# Minibinder design against a Lactobacillales phage tail tip lysozyme

Target lysozyme: MKEGESKLGQQETAKQIWDYLTSRGWSKQSVAALLGNMQSESGIIPDRWESDIVGNMNGGYGLVQWTPATKYIDWAKSNGLVYQDVISQCKRLEWEVANSQQFYHPTMTFAQFTKSTQSPEELADIFIRYYERPLNPNQPVRGTQARYWYNLFQNTTGVLDPKTKQTKEKLRCI

Starting binder: QPPLTRRQTAALRRAFGLPPRDRDGRPSPYEENGEREPLIDLSDPEVQRLIARIMAADAAEEQ

All structures here are computed, and each mutation's effect is inferred from a model of the complex rather than measured.

## 1. L4V+R23Y+N33D+G34A

These four loop mutations lower predicted affinity, so the starting binder remains the working design. Neither sequence has a reliable placement on the target, leaving no contacts to explain the difference.

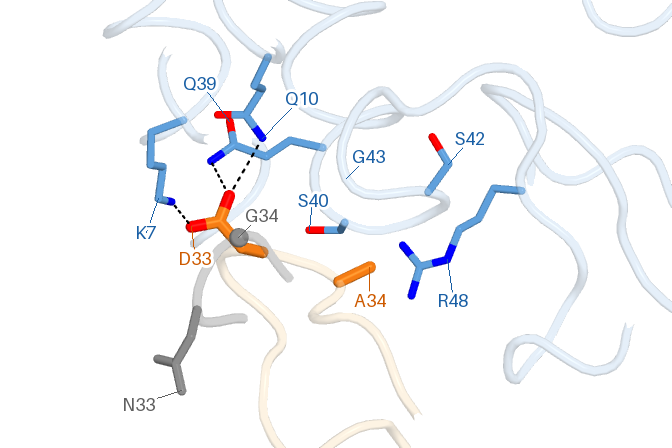
G34A and N33D with target Q39, S40 and R48; in close-ups, old side chains are gray, new ones orange and target residues blue. Dashes in these pictures mark polar contacts in a single prediction; the text counts only contacts that most of the models share.

## 2. T9I+S28P+E31D

This variant is expected to be a stronger binder and becomes the working design. A defined pose emerges: I9, in the first helix, rests against target I53, loop residue P28 grazes target R48, and D31 makes no lasting contact. Pairing two isoleucines plausibly buries greasy surface, though no mutation is tested alone.

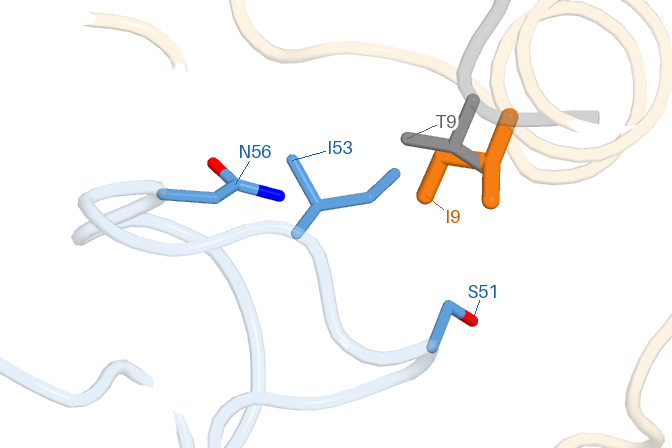
T9I with target S51, I53 and N56.

## 3. R13Q+L42D

Predicted affinity is much lower, and the pair is dropped. Binder R13 had hydrogen-bonded to the target S51 backbone, while loop residue L42 lay against target I53, G55 and N56 and paired backbones with V54. The pose becomes uncertain, perhaps because glutamine has less reach and aspartate puts charge beside a hydrophobic side chain.

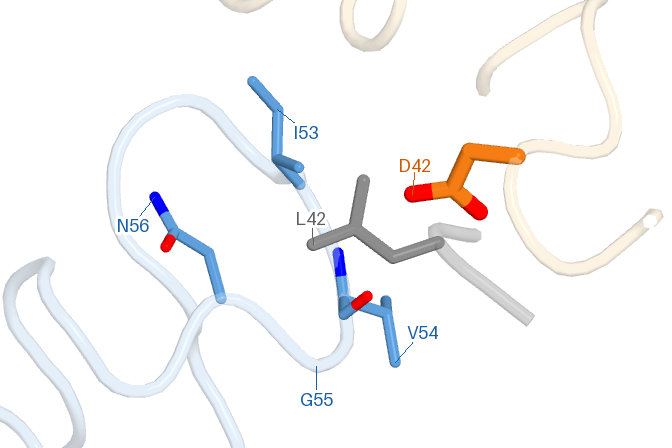
L42D with target I53, V54, G55 and N56.

## 4. E37L

E37L is expected to enhance affinity and joins the working design. The loop glutamate sat near target D52, and leucine makes no steady contact, so relief of repulsion is the likely benefit. Binder R13 now forms a salt bridge with target D52, while binder R21 loses its own and moves away from target R48.

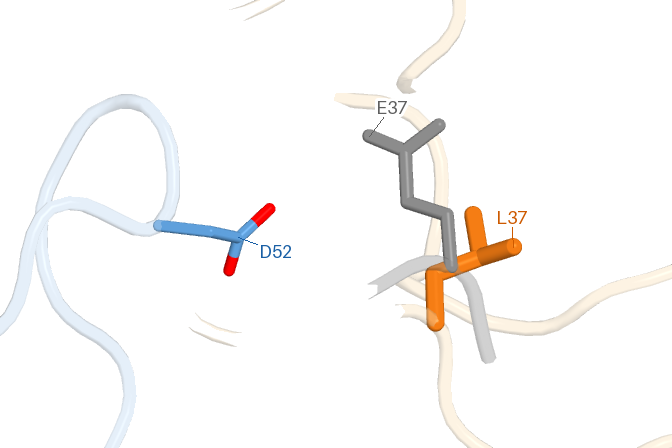
E37L with target D52.

## 5. L12A+D24N+R36F+I40S

A far weaker binder is predicted, and the variant is discarded. Binder L12, in the first helix, and I40, in the loop, both touched target I53; smaller side chains probably leave it poorly covered. R36F also removes a salt bridge to target E5, and D24N alters a contact with target Q139. No dependable pose remains.

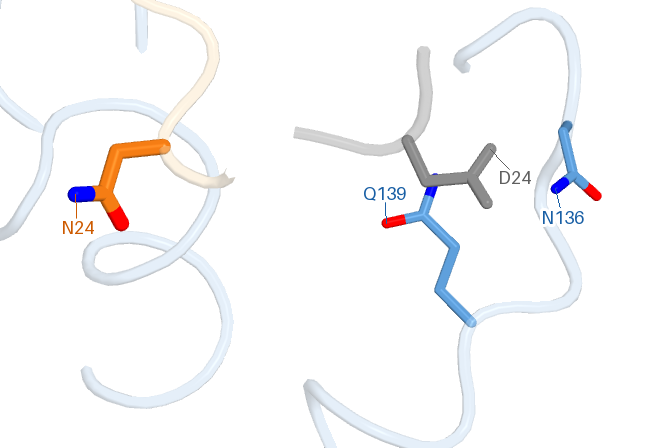
D24N with target N136 and Q139.

## 6. R13W+R21H+D24E

These mutations are expected to reduce affinity and are not kept. W13 still hydrogen-bonds to the target S51 backbone and H21 bonds to target D52, but the arginines' salt bridges to target D52 and E50 are gone, which may be the cost. The pose shifts, position 24 leaves target Q139, and binder I40 loses its side-chain contact with target I53.

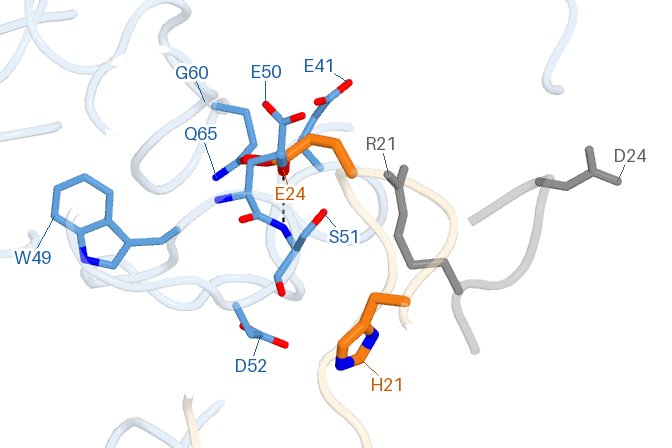
D24E and R21H with target E50, S51 and D52.

## 7. D24G+P27E+R36K+L42F

Predicted affinity falls sharply, so the working design stands. Binder P27 had bonded through its backbone to target R48, and R36 had paired with target E5. Replacing proline and adding glycine could loosen the loop, while phenylalanine may fit poorly beside target I53 and N56. With no trustworthy pose, these causes cannot be separated.

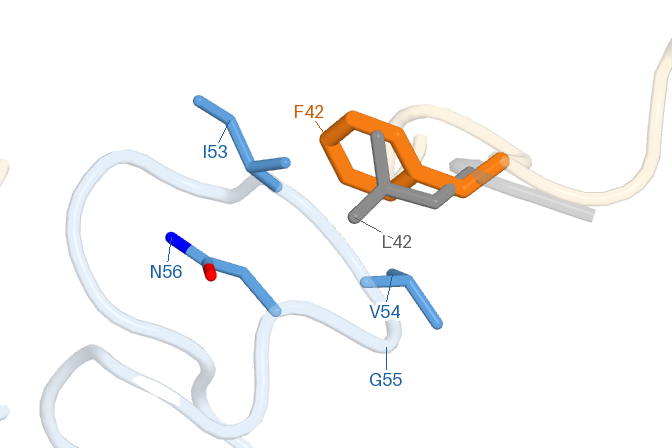
L42F with target I53, V54, G55 and N56.

## 8. L4I

Predicted affinity is essentially unchanged, and leucine stays. Near the binder's N-terminus, L4 only brushes target I53 and isoleucine makes no steady contact, suggesting that little depends on this touch.

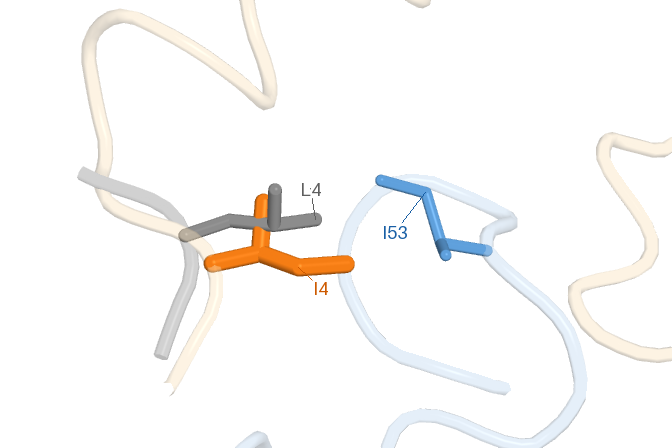
L4I with target I53.

## 9. L12E+R13L+R36S+D41Y

This combination is expected to reduce affinity greatly and is set aside. It puts charge where binder L12 met target I53, removes the arginines paired with target D52 and E5, and adds bulk beside target V54. Any of these could explain why the model no longer settles on a pose.

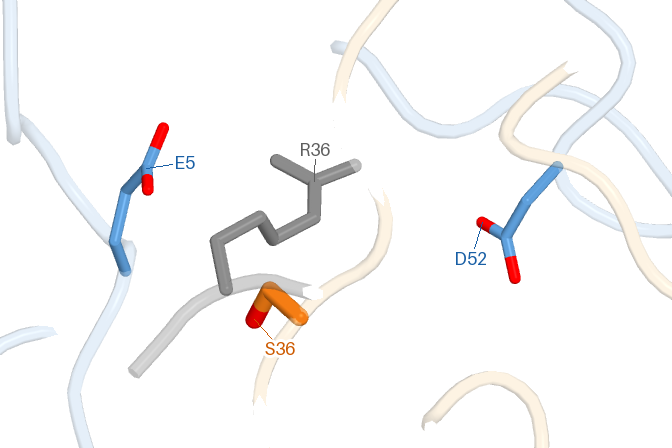
R36S with target E5 and D52.

## 10. R21K+Y30E+L42Y

The variant is expected to be a much weaker binder and is not adopted. Binder Y30, in the loop, had hydrogen-bonded to the backbone of target G4, E5 and S6, where glutamate might be repelled by E5. Lysine could preserve R21's salt bridge to target E50, but tyrosine may crowd L42's site. The placement is unreliable.

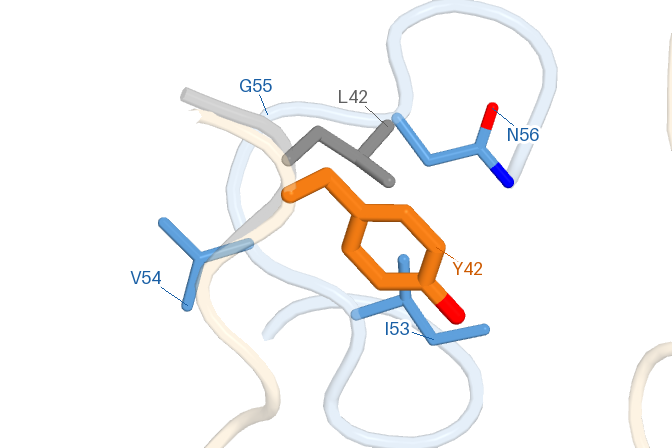
L42Y with target I53, V54, G55 and N56.

## 11. Y30H+D41V

Predicted affinity is higher, and both mutations enter the working design. H30 keeps only tyrosine's contacts with target E5, and V41 touches target V54 more lightly than aspartate did. Binder R26 reaches target S40 but also nears the like-charged target R142. These contacts do not readily explain the gain, although valine removes a negative charge near an acidic target loop.

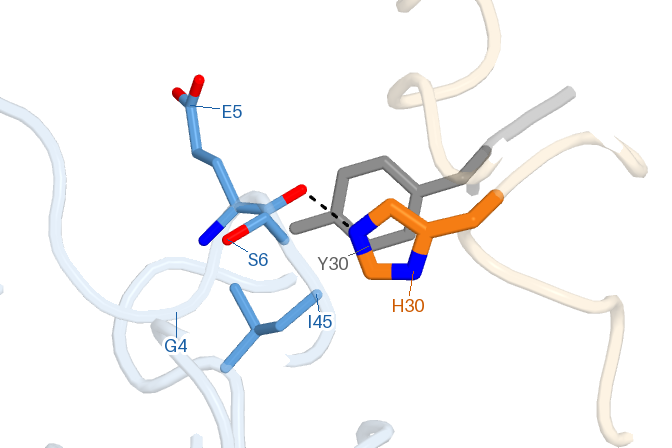
Y30H with target G4, E5, S6 and I45.

## 12. P29D+L42F

The pair gives much lower predicted affinity and is rejected. Binder P29 had nestled against target I45 and R48, and aspartate gives up its nonpolar, rigid ring. L42F again accompanies an unresolved pose, which casts suspicion on the larger side chain without isolating it.

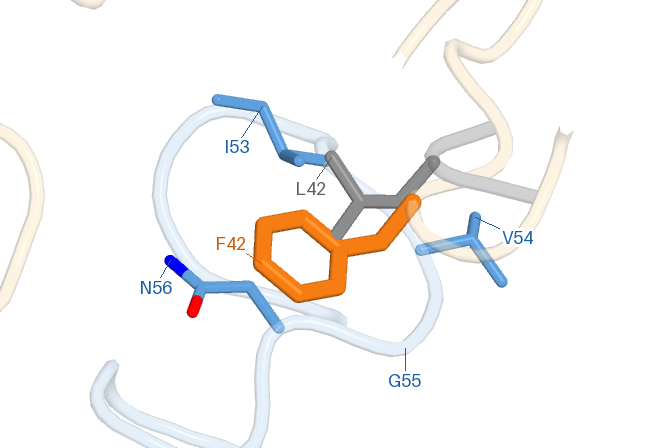
L42F with target I53, V54, G55 and N56.

## 13. D24T+H30S

A weaker binder is expected, so D24 and H30 stay. Threonine gives up aspartate's contacts with target N136 and Q139 and merely skims target S40, while serine, perhaps too short, loses target E5. The pose shifts, and binder P27 loses its backbone bond to target R48.

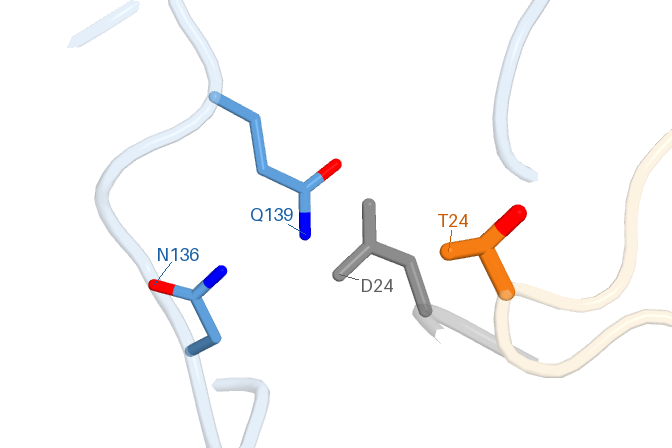
D24T with target N136 and Q139.

## 14. P3Y+R14E+D22G+E62A

Together these are expected to enhance affinity, and they are carried forward. Y3 touches target N58 less than proline did, and the other three positions make no steady contact. The benefit may be indirect: binder R26 leaves target S40 and the like-charged R142, gaining a salt bridge with target E41 and contact with Q65.

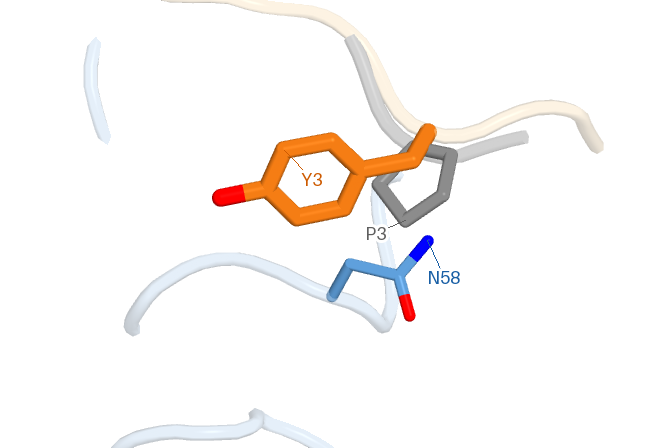
P3Y with target N58.

## 15. F16H+R23F+D58E

Predicted affinity stays about level, and the working design is unchanged. Binder positions 16 and 58, in the two helices, and 23, in the loop, lack steady target contacts before and after. Binder D24's hydrogen bond to target N136 disappears at no apparent cost.

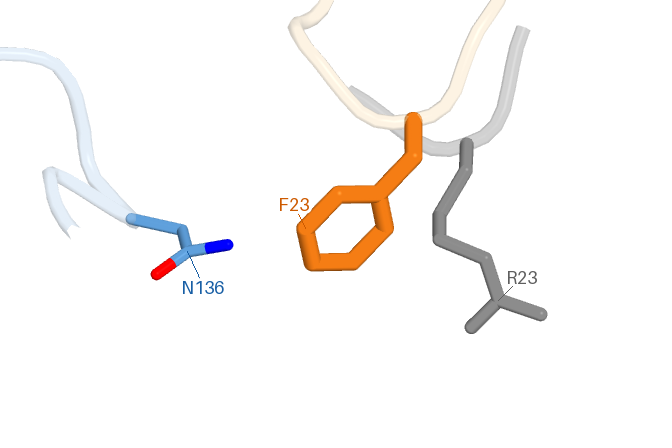
R23F with target N136.

## 16. R13L+R21Y+H30K+L39E

Predicted affinity drops steeply, and none of these is retained. Both binder arginines had hydrogen-bonded to target S51, and H30 to the target E5 backbone. Loop residue L39 lay against target D52 and V54, where glutamate would plausibly be repelled by D52. No clear pose is left to confirm this.

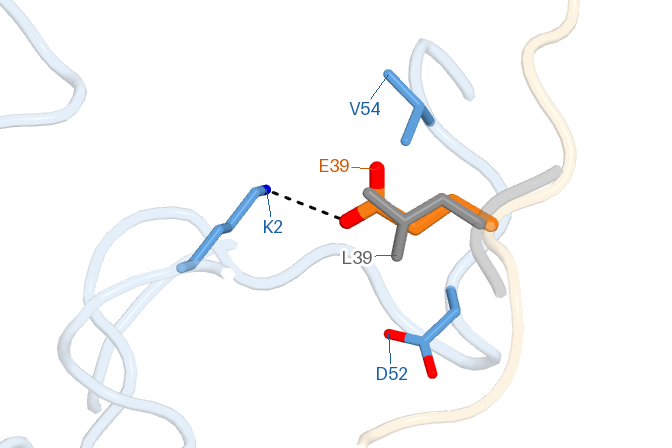
L39E with target K2, D52 and V54.

## 17. I40F+L42E

This variant is expected to bind far more weakly and is discarded. Binder I40 and L42 had paired backbones with target D52 and V54, strand-fashion, while both side chains met target I53. A bulky ring and a charge probably disrupt that fit, and the model cannot place the binder with confidence.

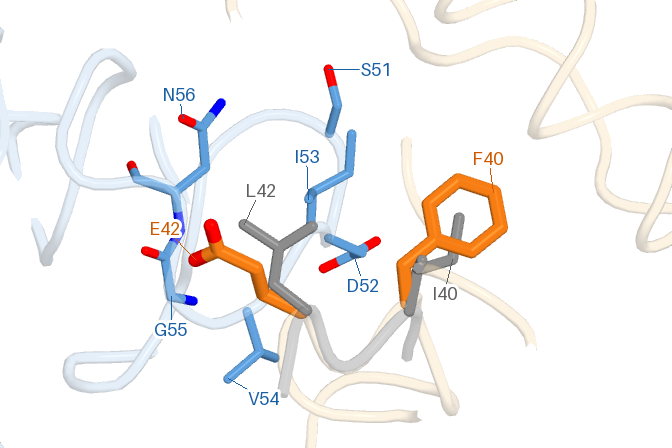
I40F and L42E with target D52, I53, V54 and N56.

## 18. F16H+R23F+L39G+D58E

Predicted affinity is higher, making this the working design. It differs from variant 15 only by L39G, so glycine makes the difference in this background. G39 has only faint contact with target D52 and V54, and the extra room or flexibility may let the binder reseat.

In the shifted pose, binder D24 bonds through its backbone to target G43 and R48, Q1 bonds to target N58, and F23 brushes target S40 and R48. Binder R26 releases target E41 and Q65.

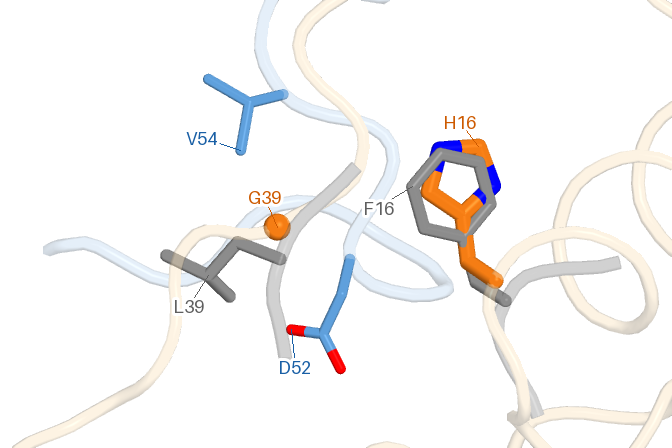
L39G and F16H with target D52 and V54.

## 19. L4E+D24E+R26K+I40K

These mutations are expected to reduce affinity severely and are dropped. Binder D24 had formed a salt bridge with target R48 and a hydrogen bond to the target S51 backbone, a geometry that longer glutamate may not reproduce. Binder R26 had bonded to target R48 through its backbone, which lysine could preserve. L4E and I40K both bring charge near target I53, and the pose becomes indeterminate.

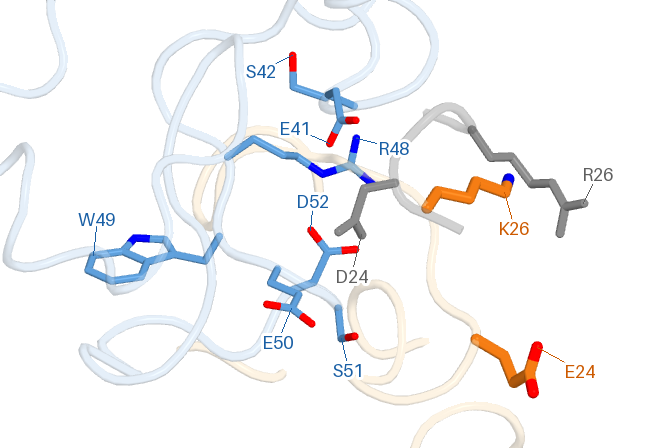
D24E and R26K with target R48, E50, S51 and D52.

## What the target wants from a binder

Variant 18 is the best design overall, with a confidently modelled interface and far higher predicted affinity than the start.

Final binder: QPYLTRRQIAALREAHGLPPRGFDGRPPPHDENGERLPGIVLSDPEVQRLIARIMAAEAAEAQ

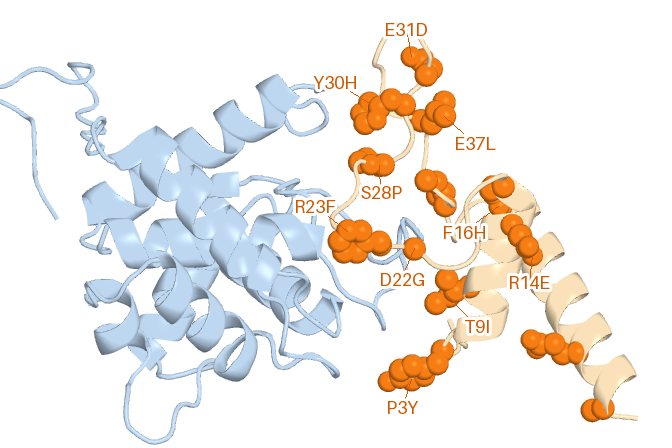
The final complex, with the target pale blue, the binder pale orange and side chains that differ from the start as orange spheres.

The predictions favor aliphatic side chains around target I53, supplied by binder I9, I40 and L42. Positions 40 and 42 also pair backbones with target D52 and V54, with V41 resting against V54. Every variant with a polar, charged or aromatic replacement at 40 or 42 fares much worse, though each carries more than one mutation.

Around target R48, the models favor a short acidic side chain at binder 24, backbone hydrogen bonds from 24 to 26 to target S40, G43 and R48, and proline at 28 against target I45 and R48. They also favor arginine at 13 for the target S51 backbone, and histidine at 30 and arginine at 36 for target E5.

The best-isolated predicted gains come from trading glutamate for leucine at binder 37 and leucine for glycine at 39. Both suggest keeping negative charge and bulk off this part of the loop where it approaches target D52, although binder D24 is tolerated near that same aspartate.